The site on the PadR N-terminal domain-containing transcription regulator from Pseudonocardiaceae posed a mixed chemical problem: an antibody Fv had to cover a largely nonpolar helical surface while satisfying the charges of neighboring acidic loops. All structures and binding outcomes here were computed, and none came from an assay.

Target: MVARREPKMTLPTQLVLGVLLAEPDKEHYGLEVCQAAGLPSGTVHPILARLESCGWVTSQWEEVDPREQGRPRRRYYRMTPDGVAAAQAAVARAHGSITRLGLLRAHPAGGT

Starting Fv: VH: EVQLVQSGAEVKKPGESLKISCKGSGYSLIMYRVGWVRQMPGKGLEWMGDIWMFLSFIYYSEKFKVQVTISADKSISTAYLQWSSLKASDTAMYYCARDSDGSWLPLAYWGQGTLVTVSS VL: DIVMTQTPLSLSVTPGQPASISCRSSQSLVAGSGRNYLHWYLQKPGQSPQLLIYEASNRFEGVPDRFSGSGSGTDFTLKISRVEAEDVGVYYCMQTEERPYTFGQGTKVEIK

Computed backbone of the complex, before any changes:
């Protein structure tokens, strides 16, 4: 029996993967992913959970001292090496289809 | 082996426009972040900004954001650096550089550089 | 902007002798994961820069083991255990903890 590993390439999933793939092994926090992708947290968090369940992403609590940061520890996500390779291929395929149909909208990094 | 190829050297006069290019040798840059780095004659390296073509994410160093435009043409997988009006002080070597494969590691692979000479 | 300060700015080394270059940042380069986003590059005469060491201490592919990096937080060191003629050039540290990315001033290494 073989479990399905690749998530469906819906437009929101492609946007989340796009944010992660821009800096694949860097620490990504859920709120920052929402802002960069232009998506609400109720959309982003289920996508991150699916990406983690298929092994494309892992999550961890940050190690830095909360007292130095002035806030509670946050959960961060980053792509696995296998996840980067698989996601690059999947997004590239879907990007071509979506661009041909005119559906993808770019979102500026560091937008308001 | 060279993985990034930049356009050839340019000799220009002040006030002229210029667009230089960077592309992957035999592969697409769409899924890589491409940075631009300036090196003035006899000086060190300066990060100018970067672009990720897929979502058109562009970040400029504050020093350069009004002096150059970073752009791309996704259909030919090419990143660009351009000036609308060159100054003599723009004389420099300009490098493009991209992330490593598999993990985030910026400026891992570098183009050969494009020498831009601006003189009256 | 994070200011990166290298010392010394110039270094003359007898062939086969060790060399050591210091890099200091104006603020910590430690990410939430505990990783240090400090990298070392070499620009040989007439060539493009090349990555030597990433994340303070990891040798990039193809880099000889005579190169080593150490340090954490704000203080970092690159060491060359035995300098060879091919190691001549300018060494730069560079941080990627936050944009804009910034380089040190460079350290010119020569054979005397």
């Amino acid at each position: 029996m073989v479990a399905r590993r690749e998530p469906k390439m819906t437009l929101p999933t492609q946007l989340v993967l796009g944010v992660l793939l821009a800096e694949p092994d860097k620490e990504h926090y859920g709120l920052e992913v929402c802002q960069a992708a232009g998506l609400p947290s109720g959309t982003v968090h289920p996508i991150l959970a699916r990406l983690e369940s298929c092994g494309w992403v892992t999550s961890q609590w940050e190690e830095v001292d909360p007292r130095e940061q002035g806030r509670p520890r946050r959960r961060y996500y980053r792509m696995t090496p296998d996840g980067v390779a698989a996601a690059q291929a999947a997004v590239a395929r879907a990007h071509g289809s979506i661009t041909r149909l005119g559906l993808l909208r770019a979102h500026p990094a560091g937008g308001t | 082996e060279v993985q990034l190829v930049q356009s050839g050297a340019e000799v220009k006069k002040p006030g002229e426009s210029l667009k230089i290019s960077c592309k992957g040798s035999g592969y697409s840059l769409i899924m890589y972040r491409v940075g631009w780095v300036r090196q003035m004659p006899g000086k060190g390296l300066e990060w100018m900004g970067d672009i990720w073509m897929f979502l058109s994410f562009i970040y400029y160093s504050e020093k350069f954001k009004v002096q150059v435009t970073i752009s791309a043409d996704k259909s030919i997988s090419t990143a660009y650096l351009q000036w609308s009006s060159l100054k003599a002080s723009d004389t420099a070597m300009y490098y493009c550089a991209r992330d490593s494969d598999g993990s985030w590691l910026p400026l891992a692979y570098w183009g050969q550089g494009t020498l831009v000479t601006v003189s009256s | 902007d994070i200011v990166m300060t290298q010392t010394p700015l110039s270094l003359s080394v007898t062939p086969g002798q060790p060399a050591s270059i210091s890099c200091r940042s104006s603020q910590s380069l430690v990410a939430g994961s505990g990783r240090n986003y400090l990298h070392w590059y070499l620009q040989k005469p007439g060539q493009s820069p090349q990555l030597l060491i990433y994340e303070a201490s990891n040798r990039f592919e193809g880099v000889p083991d005579r190169f080593s990096g150490s340090g954490s937080g704000t203080d970092f060191t690159l060491k060359i255990s035995r300098v060879e003629a091919e190691d001549v050039g300018v060494y730069y540290c560079m941080q990627t903890e936050e944009r804009p990315y910034t380089f040190g001033q460079g350290t010119k290494v020569e054979i005397k």

Numbering is sequential along each chain. Antibody residues are marked heavy or light, and unmarked residues belong to the target. Each mutant was compared with the baseline, the best design so far, and mutations were retained only where stated.

## Mutant 1

Binding was evaluated for heavy p.Leu55Lys, which was predicted to hurt it severely. Heavy Leu55 had rested against Gly18, and the mutant could not be placed reliably. Burying a charge against this helix was probably costly.

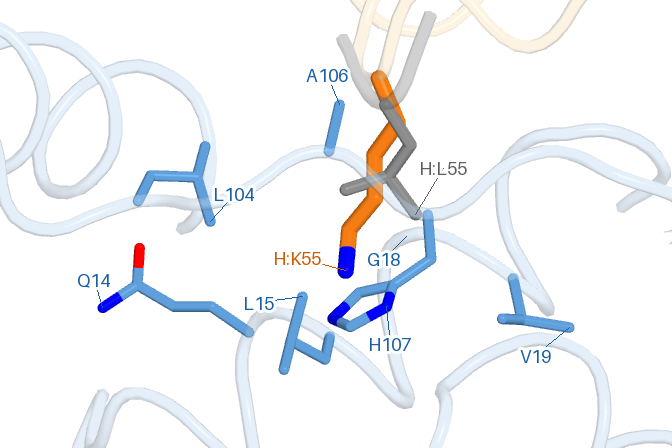
Heavy p.Leu55Lys overlaid on the earlier pose near Gly18 and Val19, with the old side chain gray, the new one orange and target residues blue. Dashes in these pictures mark polar contacts in a single prediction; the text counts only contacts that most of the models share.

## Mutant 2

The mutant combining heavy p.Arg33Ala, heavy p.Phe54Val and light p.Ser33Asn was predicted to bind far less strongly. Heavy Phe54 had covered Gly18, Val91 and His95, while light Ser33 had hydrogen-bonded to Glu27. No dependable complex emerged. Valine may have underfilled the helical patch, although its effect was not isolated.

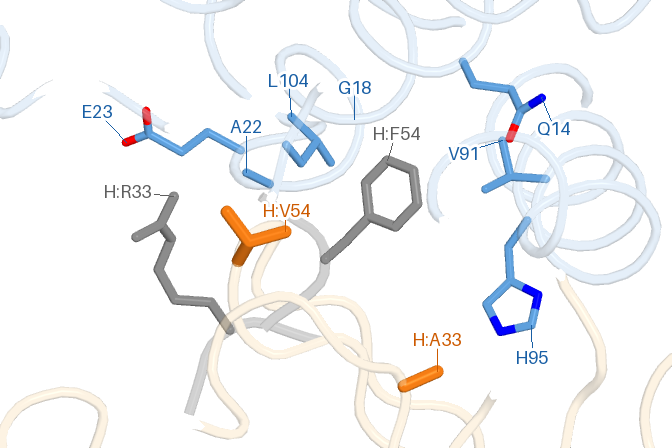
Heavy p.Phe54Val and p.Arg33Ala with Gly18, Glu23, Val91 and His95.

## Mutant 3

The computed outcome for heavy p.Met31Tyr, relative to the baseline, was a wash. Tyrosine leaned on Gln88, which methionine had only grazed. The pose shifted, bringing heavy Phe57 onto Gly18 and Ala22 but separating heavy Phe54 from His95, perhaps an even trade.

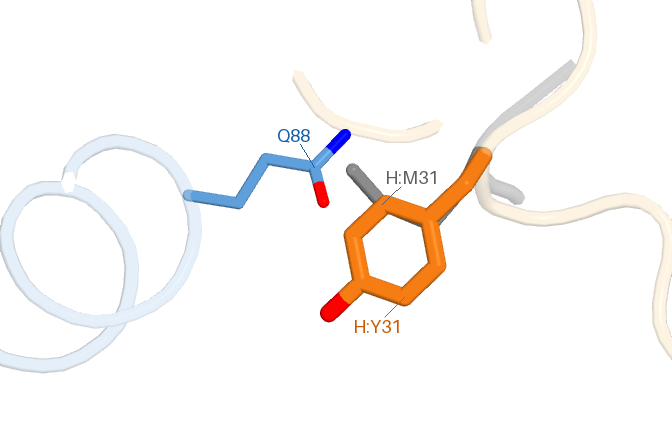
Heavy p.Met31Tyr beside Gln88, with the earlier binder overlaid on the new pose.

## Mutant 4

With light p.Gly32Lys, the antibody's modelled hold was weaker. Glycine had formed a backbone-to-backbone hydrogen bond with Glu63, and the mutant's placement was uncertain. That bond may require a conformation most accessible to glycine.

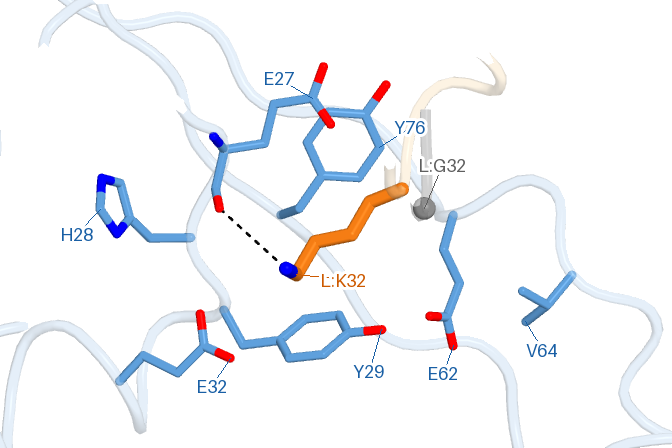
Light p.Gly32Lys among Glu27, Glu62, Val64 and Tyr76.

## Mutant 5

Binding was evaluated for heavy p.Phe54Trp with light p.Ala31Ile and p.Gly32Lys, which greatly reduced predicted binding. No reliable pose remained. Enlarging the residues that had met Gly18, Val91 and Glu63 may have crowded both halves of the site; only the lysine had been tested alone.

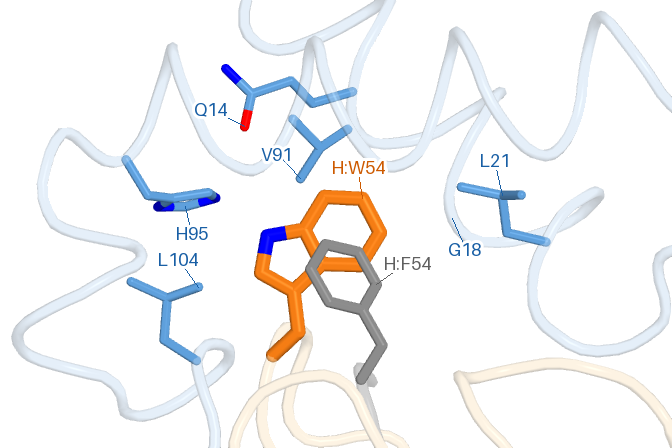
Heavy p.Phe54Trp with Gly18, Val91 and His95.

## Mutant 6

The mutant carrying heavy p.Ser103Lys and p.Trp104Asn was expected to bind about as strongly as the baseline. Tryptophan had covered Glu23, Pro24 and Lys26; asparagine met Asp25 and Lys26, while lysine only brushed Asp25. The large ring therefore seemed dispensable in this pairing.

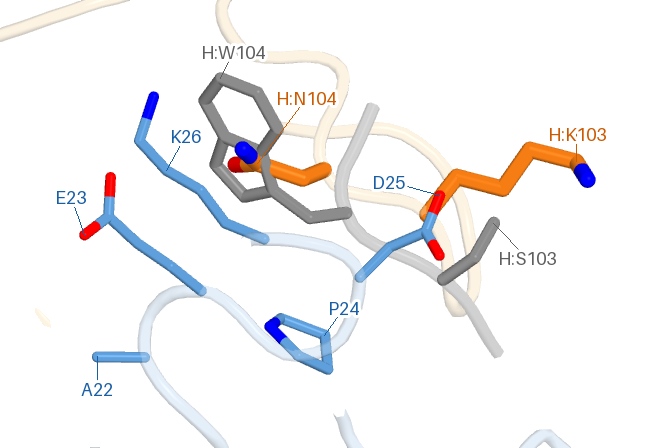
Heavy p.Trp104Asn and p.Ser103Lys beside Ala22 through Lys26.

## Mutant 7

The predicted outcome for heavy p.Trp104Phe with light p.Arg35Lys was a loss. Light Arg35 had formed salt bridges with Asp25 and Glu27 and hydrogen-bonded to the Asp25 backbone. Lysine may not reproduce that network, but the uncertain pose and paired mutations left the cause open.

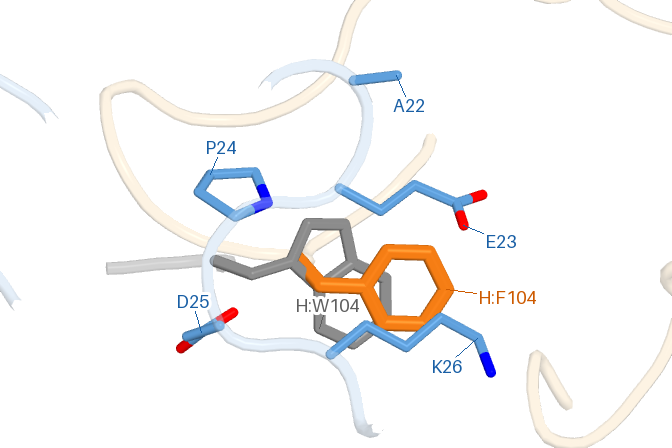
Heavy p.Trp104Phe near Glu23, Pro24 and Lys26.

## Mutant 8

With light p.Ser33Pro and p.Arg99Lys, the computed hold was weaker. The original residues had bonded to Glu27 and Glu23, respectively, and the mutant lacked a trustworthy pose. Proline removes serine's hydrogen-bond donors and lysine alters salt-bridge geometry, so either could have contributed.

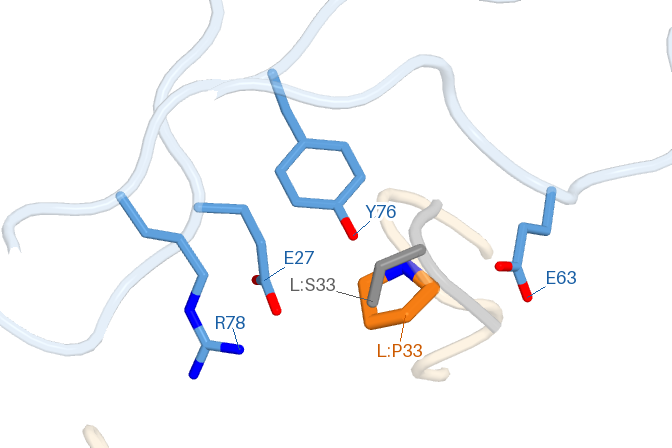
Light p.Ser33Pro with Glu27, Glu63, Tyr76 and Arg78.

## Mutant 9

Binding was evaluated for heavy p.Phe57Leu with light p.Tyr37Val, which sharply lowered predicted affinity. Phenylalanine had contacted Val19 and Pro108, and tyrosine had hydrogen-bonded to Glu27. The mutant could not be positioned confidently, possibly because the smaller residues sacrificed both packing and a hydroxyl.

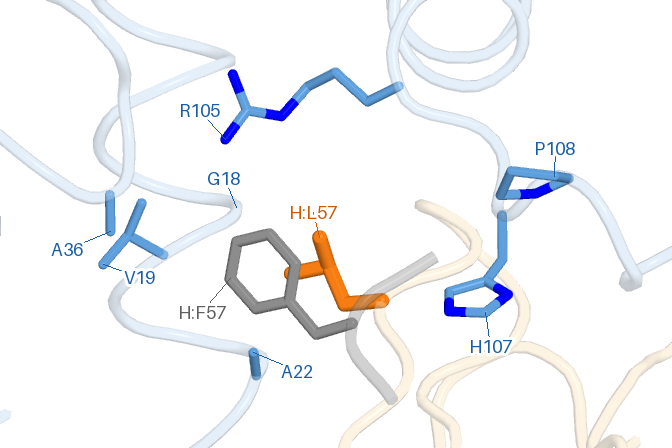
Heavy p.Phe57Leu near Val19, Ala22 and Pro108.

## Mutant 10

The light p.Glu97Leu mutant was predicted to bind more strongly and became the baseline. Glutamate had scarcely reached Lys26, whereas leucine hydrogen-bonded to it through the backbone. As the pose shifted, heavy Arg33 replaced light Arg35 as the salt-bridge partner of Asp25. Removing a negative charge near this acidic loop plausibly eased the approach.

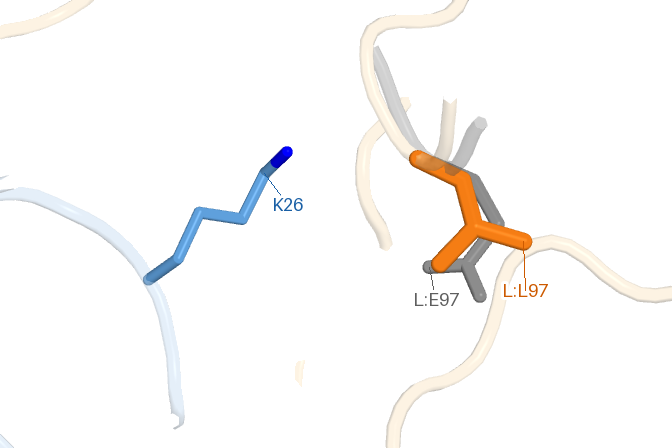
Light p.Glu97Leu beside Lys26.

## Mutant 11

The computed outcome for heavy p.Met31Leu, p.Trp52Phe and p.Asp99Arg was a gain, and all three were retained. In a shifted pose, leucine added Val91 to methionine's Gln88 contact, and phenylalanine reached Gly18 as well as Leu21 and Ala22. Arginine lay against Pro24 and hydrogen-bonded to Gln88, where aspartate had made no lasting contact. Closer nonpolar fit and reduced negative charge may both have helped.

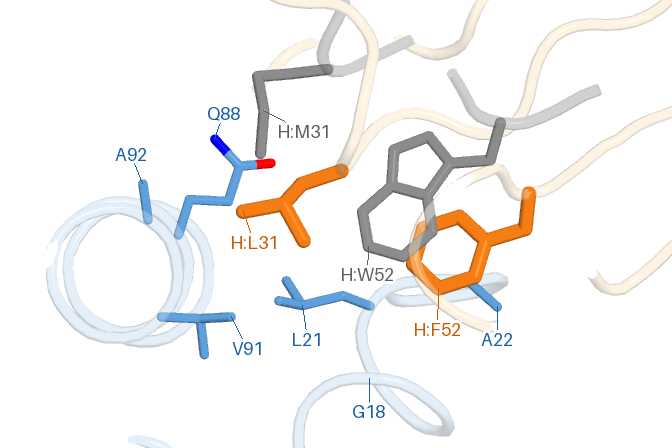
Heavy p.Trp52Phe and p.Met31Leu with Gly18, Leu21, Gln88 and Val91.

## Mutant 12

With heavy p.Leu107Gly and light p.Thr96Arg, the modelled hold was stronger, and both entered the baseline. Neither original residue had engaged the target consistently. Arginine formed a salt bridge with Asp25 and met Lys26 through packing and a backbone hydrogen bond. Charge pairing was the likelier explanation, although glycine could have acted indirectly.

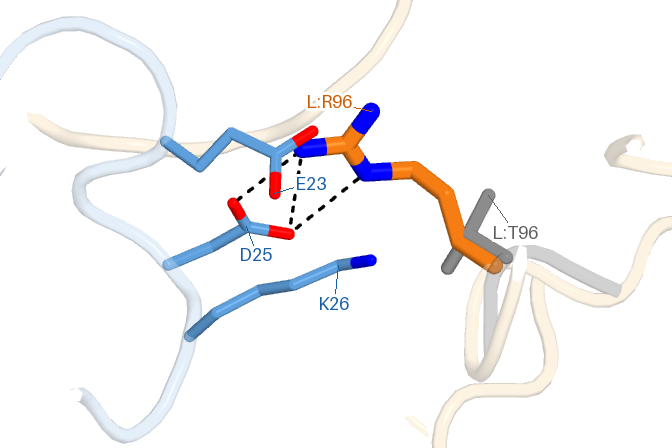
Light p.Thr96Arg with Glu23, Asp25 and Lys26.

## Mutant 13

Binding was evaluated for heavy p.Phe52Asn, p.Phe54Tyr and p.Gly102Gln, which were predicted to hurt it greatly. The phenylalanines had covered a patch including Gly18, Leu21 and Val91; their replacements met Gln88 instead. Glutamine made no lasting contact, and the shifted pose pulled heavy Leu31 from Gln88 and Val91. Added polarity probably suited this surface poorly.

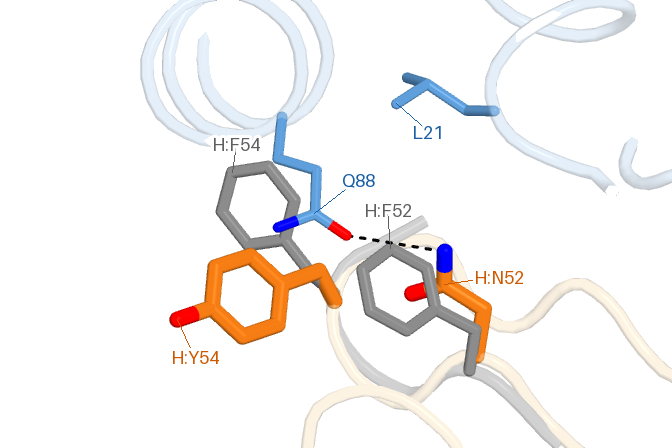
Heavy p.Phe54Tyr and p.Phe52Asn near Leu21 and Gln88, with the earlier binder overlaid on the new pose.

## Mutant 14

The heavy p.Pro106Glu mutant was expected to bind about as strongly as the baseline. Both residues merely skimmed Asp25, suggesting that an acid was tolerable at this peripheral position.

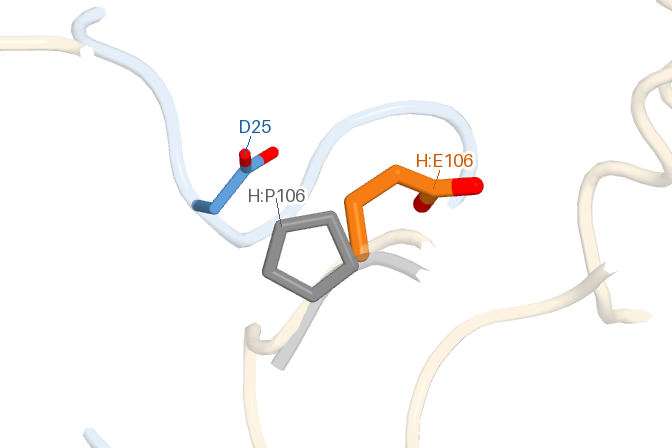
Heavy p.Pro106Glu beside Asp25.

## Mutant 15

The predicted outcome for heavy p.Phe57Trp, p.Arg99Asp and p.Ser103Arg was a loss. Tryptophan added Ala22 and the new arginine reached Pro81, but restoring aspartate removed that position's contacts with Pro24 and Gln88. Hydrogen bonds from heavy Tyr32, light Tyr37 and light Leu97 also disappeared. These losses apparently outweighed the added packing.

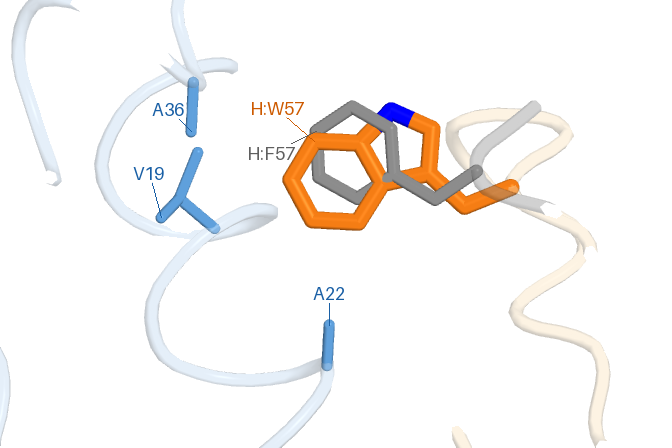
Heavy p.Phe57Trp with Val19, Ala22 and Ala36.

## Mutant 16

With heavy p.Asp101Asn, heavy p.Gly102Asn and light p.Phe60Tyr, the computed hold was essentially unchanged. The asparagines only grazed Pro81, Ala85 and Gln88, and light position 60 stayed outside the interface. Light Leu97 lost its bond to Lys26, suggesting that this bond was not essential.

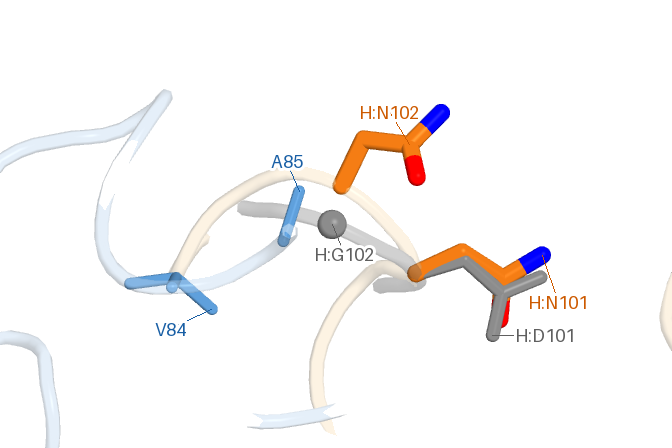
Heavy p.Gly102Asn and p.Asp101Asn near Val84 and Ala85.

## Mutant 17

Binding was evaluated for heavy p.Arg33Leu, heavy p.Ser103Arg and light p.Ala31Val, which reduced predicted binding. Leucine still touched Ala22 and Glu23 but lacked arginine's hydrogen bond to the Ala22 backbone and salt bridge with Glu23. The other replacements made little contact. Losing these polar links may have contributed, as may a shift that drew heavy Ile30 and Leu31 away from their contacts.

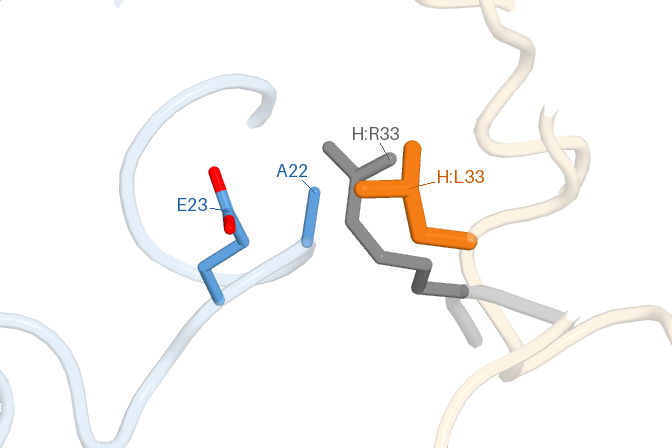
Heavy p.Arg33Leu beside Ala22 and Glu23.

## The resulting design and the site's preferences

Mutant 12 was the best design overall and was predicted to bind far better than the start. It carried heavy p.Met31Leu, p.Trp52Phe, p.Asp99Arg and p.Leu107Gly, with light p.Thr96Arg and p.Glu97Leu.

Final Fv: VH: EVQLVQSGAEVKKPGESLKISCKGSGYSLILYRVGWVRQMPGKGLEWMGDIFMFLSFIYYSEKFKVQVTISADKSISTAYLQWSSLKASDTAMYYCARRSDGSWLPGAYWGQGTLVTVSS VL: DIVMTQTPLSLSVTPGQPASISCRSSQSLVAGSGRNYLHWYLQKPGQSPQLLIYEASNRFEGVPDRFSGSGSGTDFTLKISRVEAEDVGVYYCMQRLERPYTFGQGTKVEIK

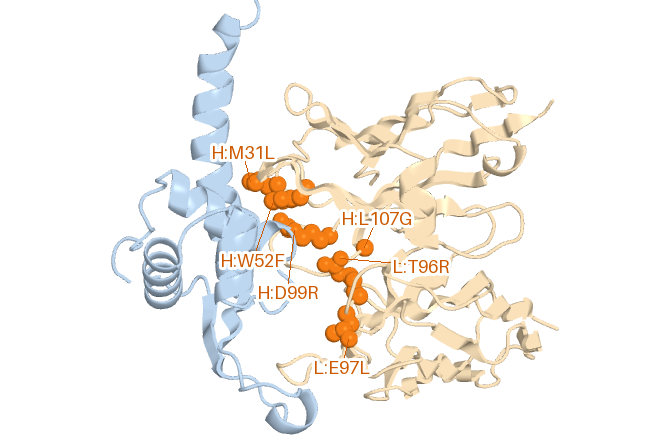
The whole final complex, with the target pale blue, the antibody pale orange and side chains differing from the start as orange spheres.

On the helical surface around Gly18, Val19, Leu21 and Val91, the predictions favored nonpolar side chains: leucine at heavy 31 and 55, and phenylalanine at heavy 52, 54 and 57. Along the loop from Glu23 to Glu27, they favored positive charge and hydrogen-bond donors: arginine at heavy 33 and light 35, 96 and 99, and hydroxyls at light 33, 37 and 101. Heavy Arg99 linked the two regions, while light Gly32 paired with the Glu63 backbone. Most of these preferences were inferred from contacts and combined mutations, so individual contributions remained uncertain.

The clearest things to avoid, each isolated by a single mutation, were lysine at heavy 55 or light 32 and glutamate at light 97. More tentatively, the predictions favored keeping polar groups off the nonpolar patch and preserving the arginines and hydroxyls that faced the acidic loop.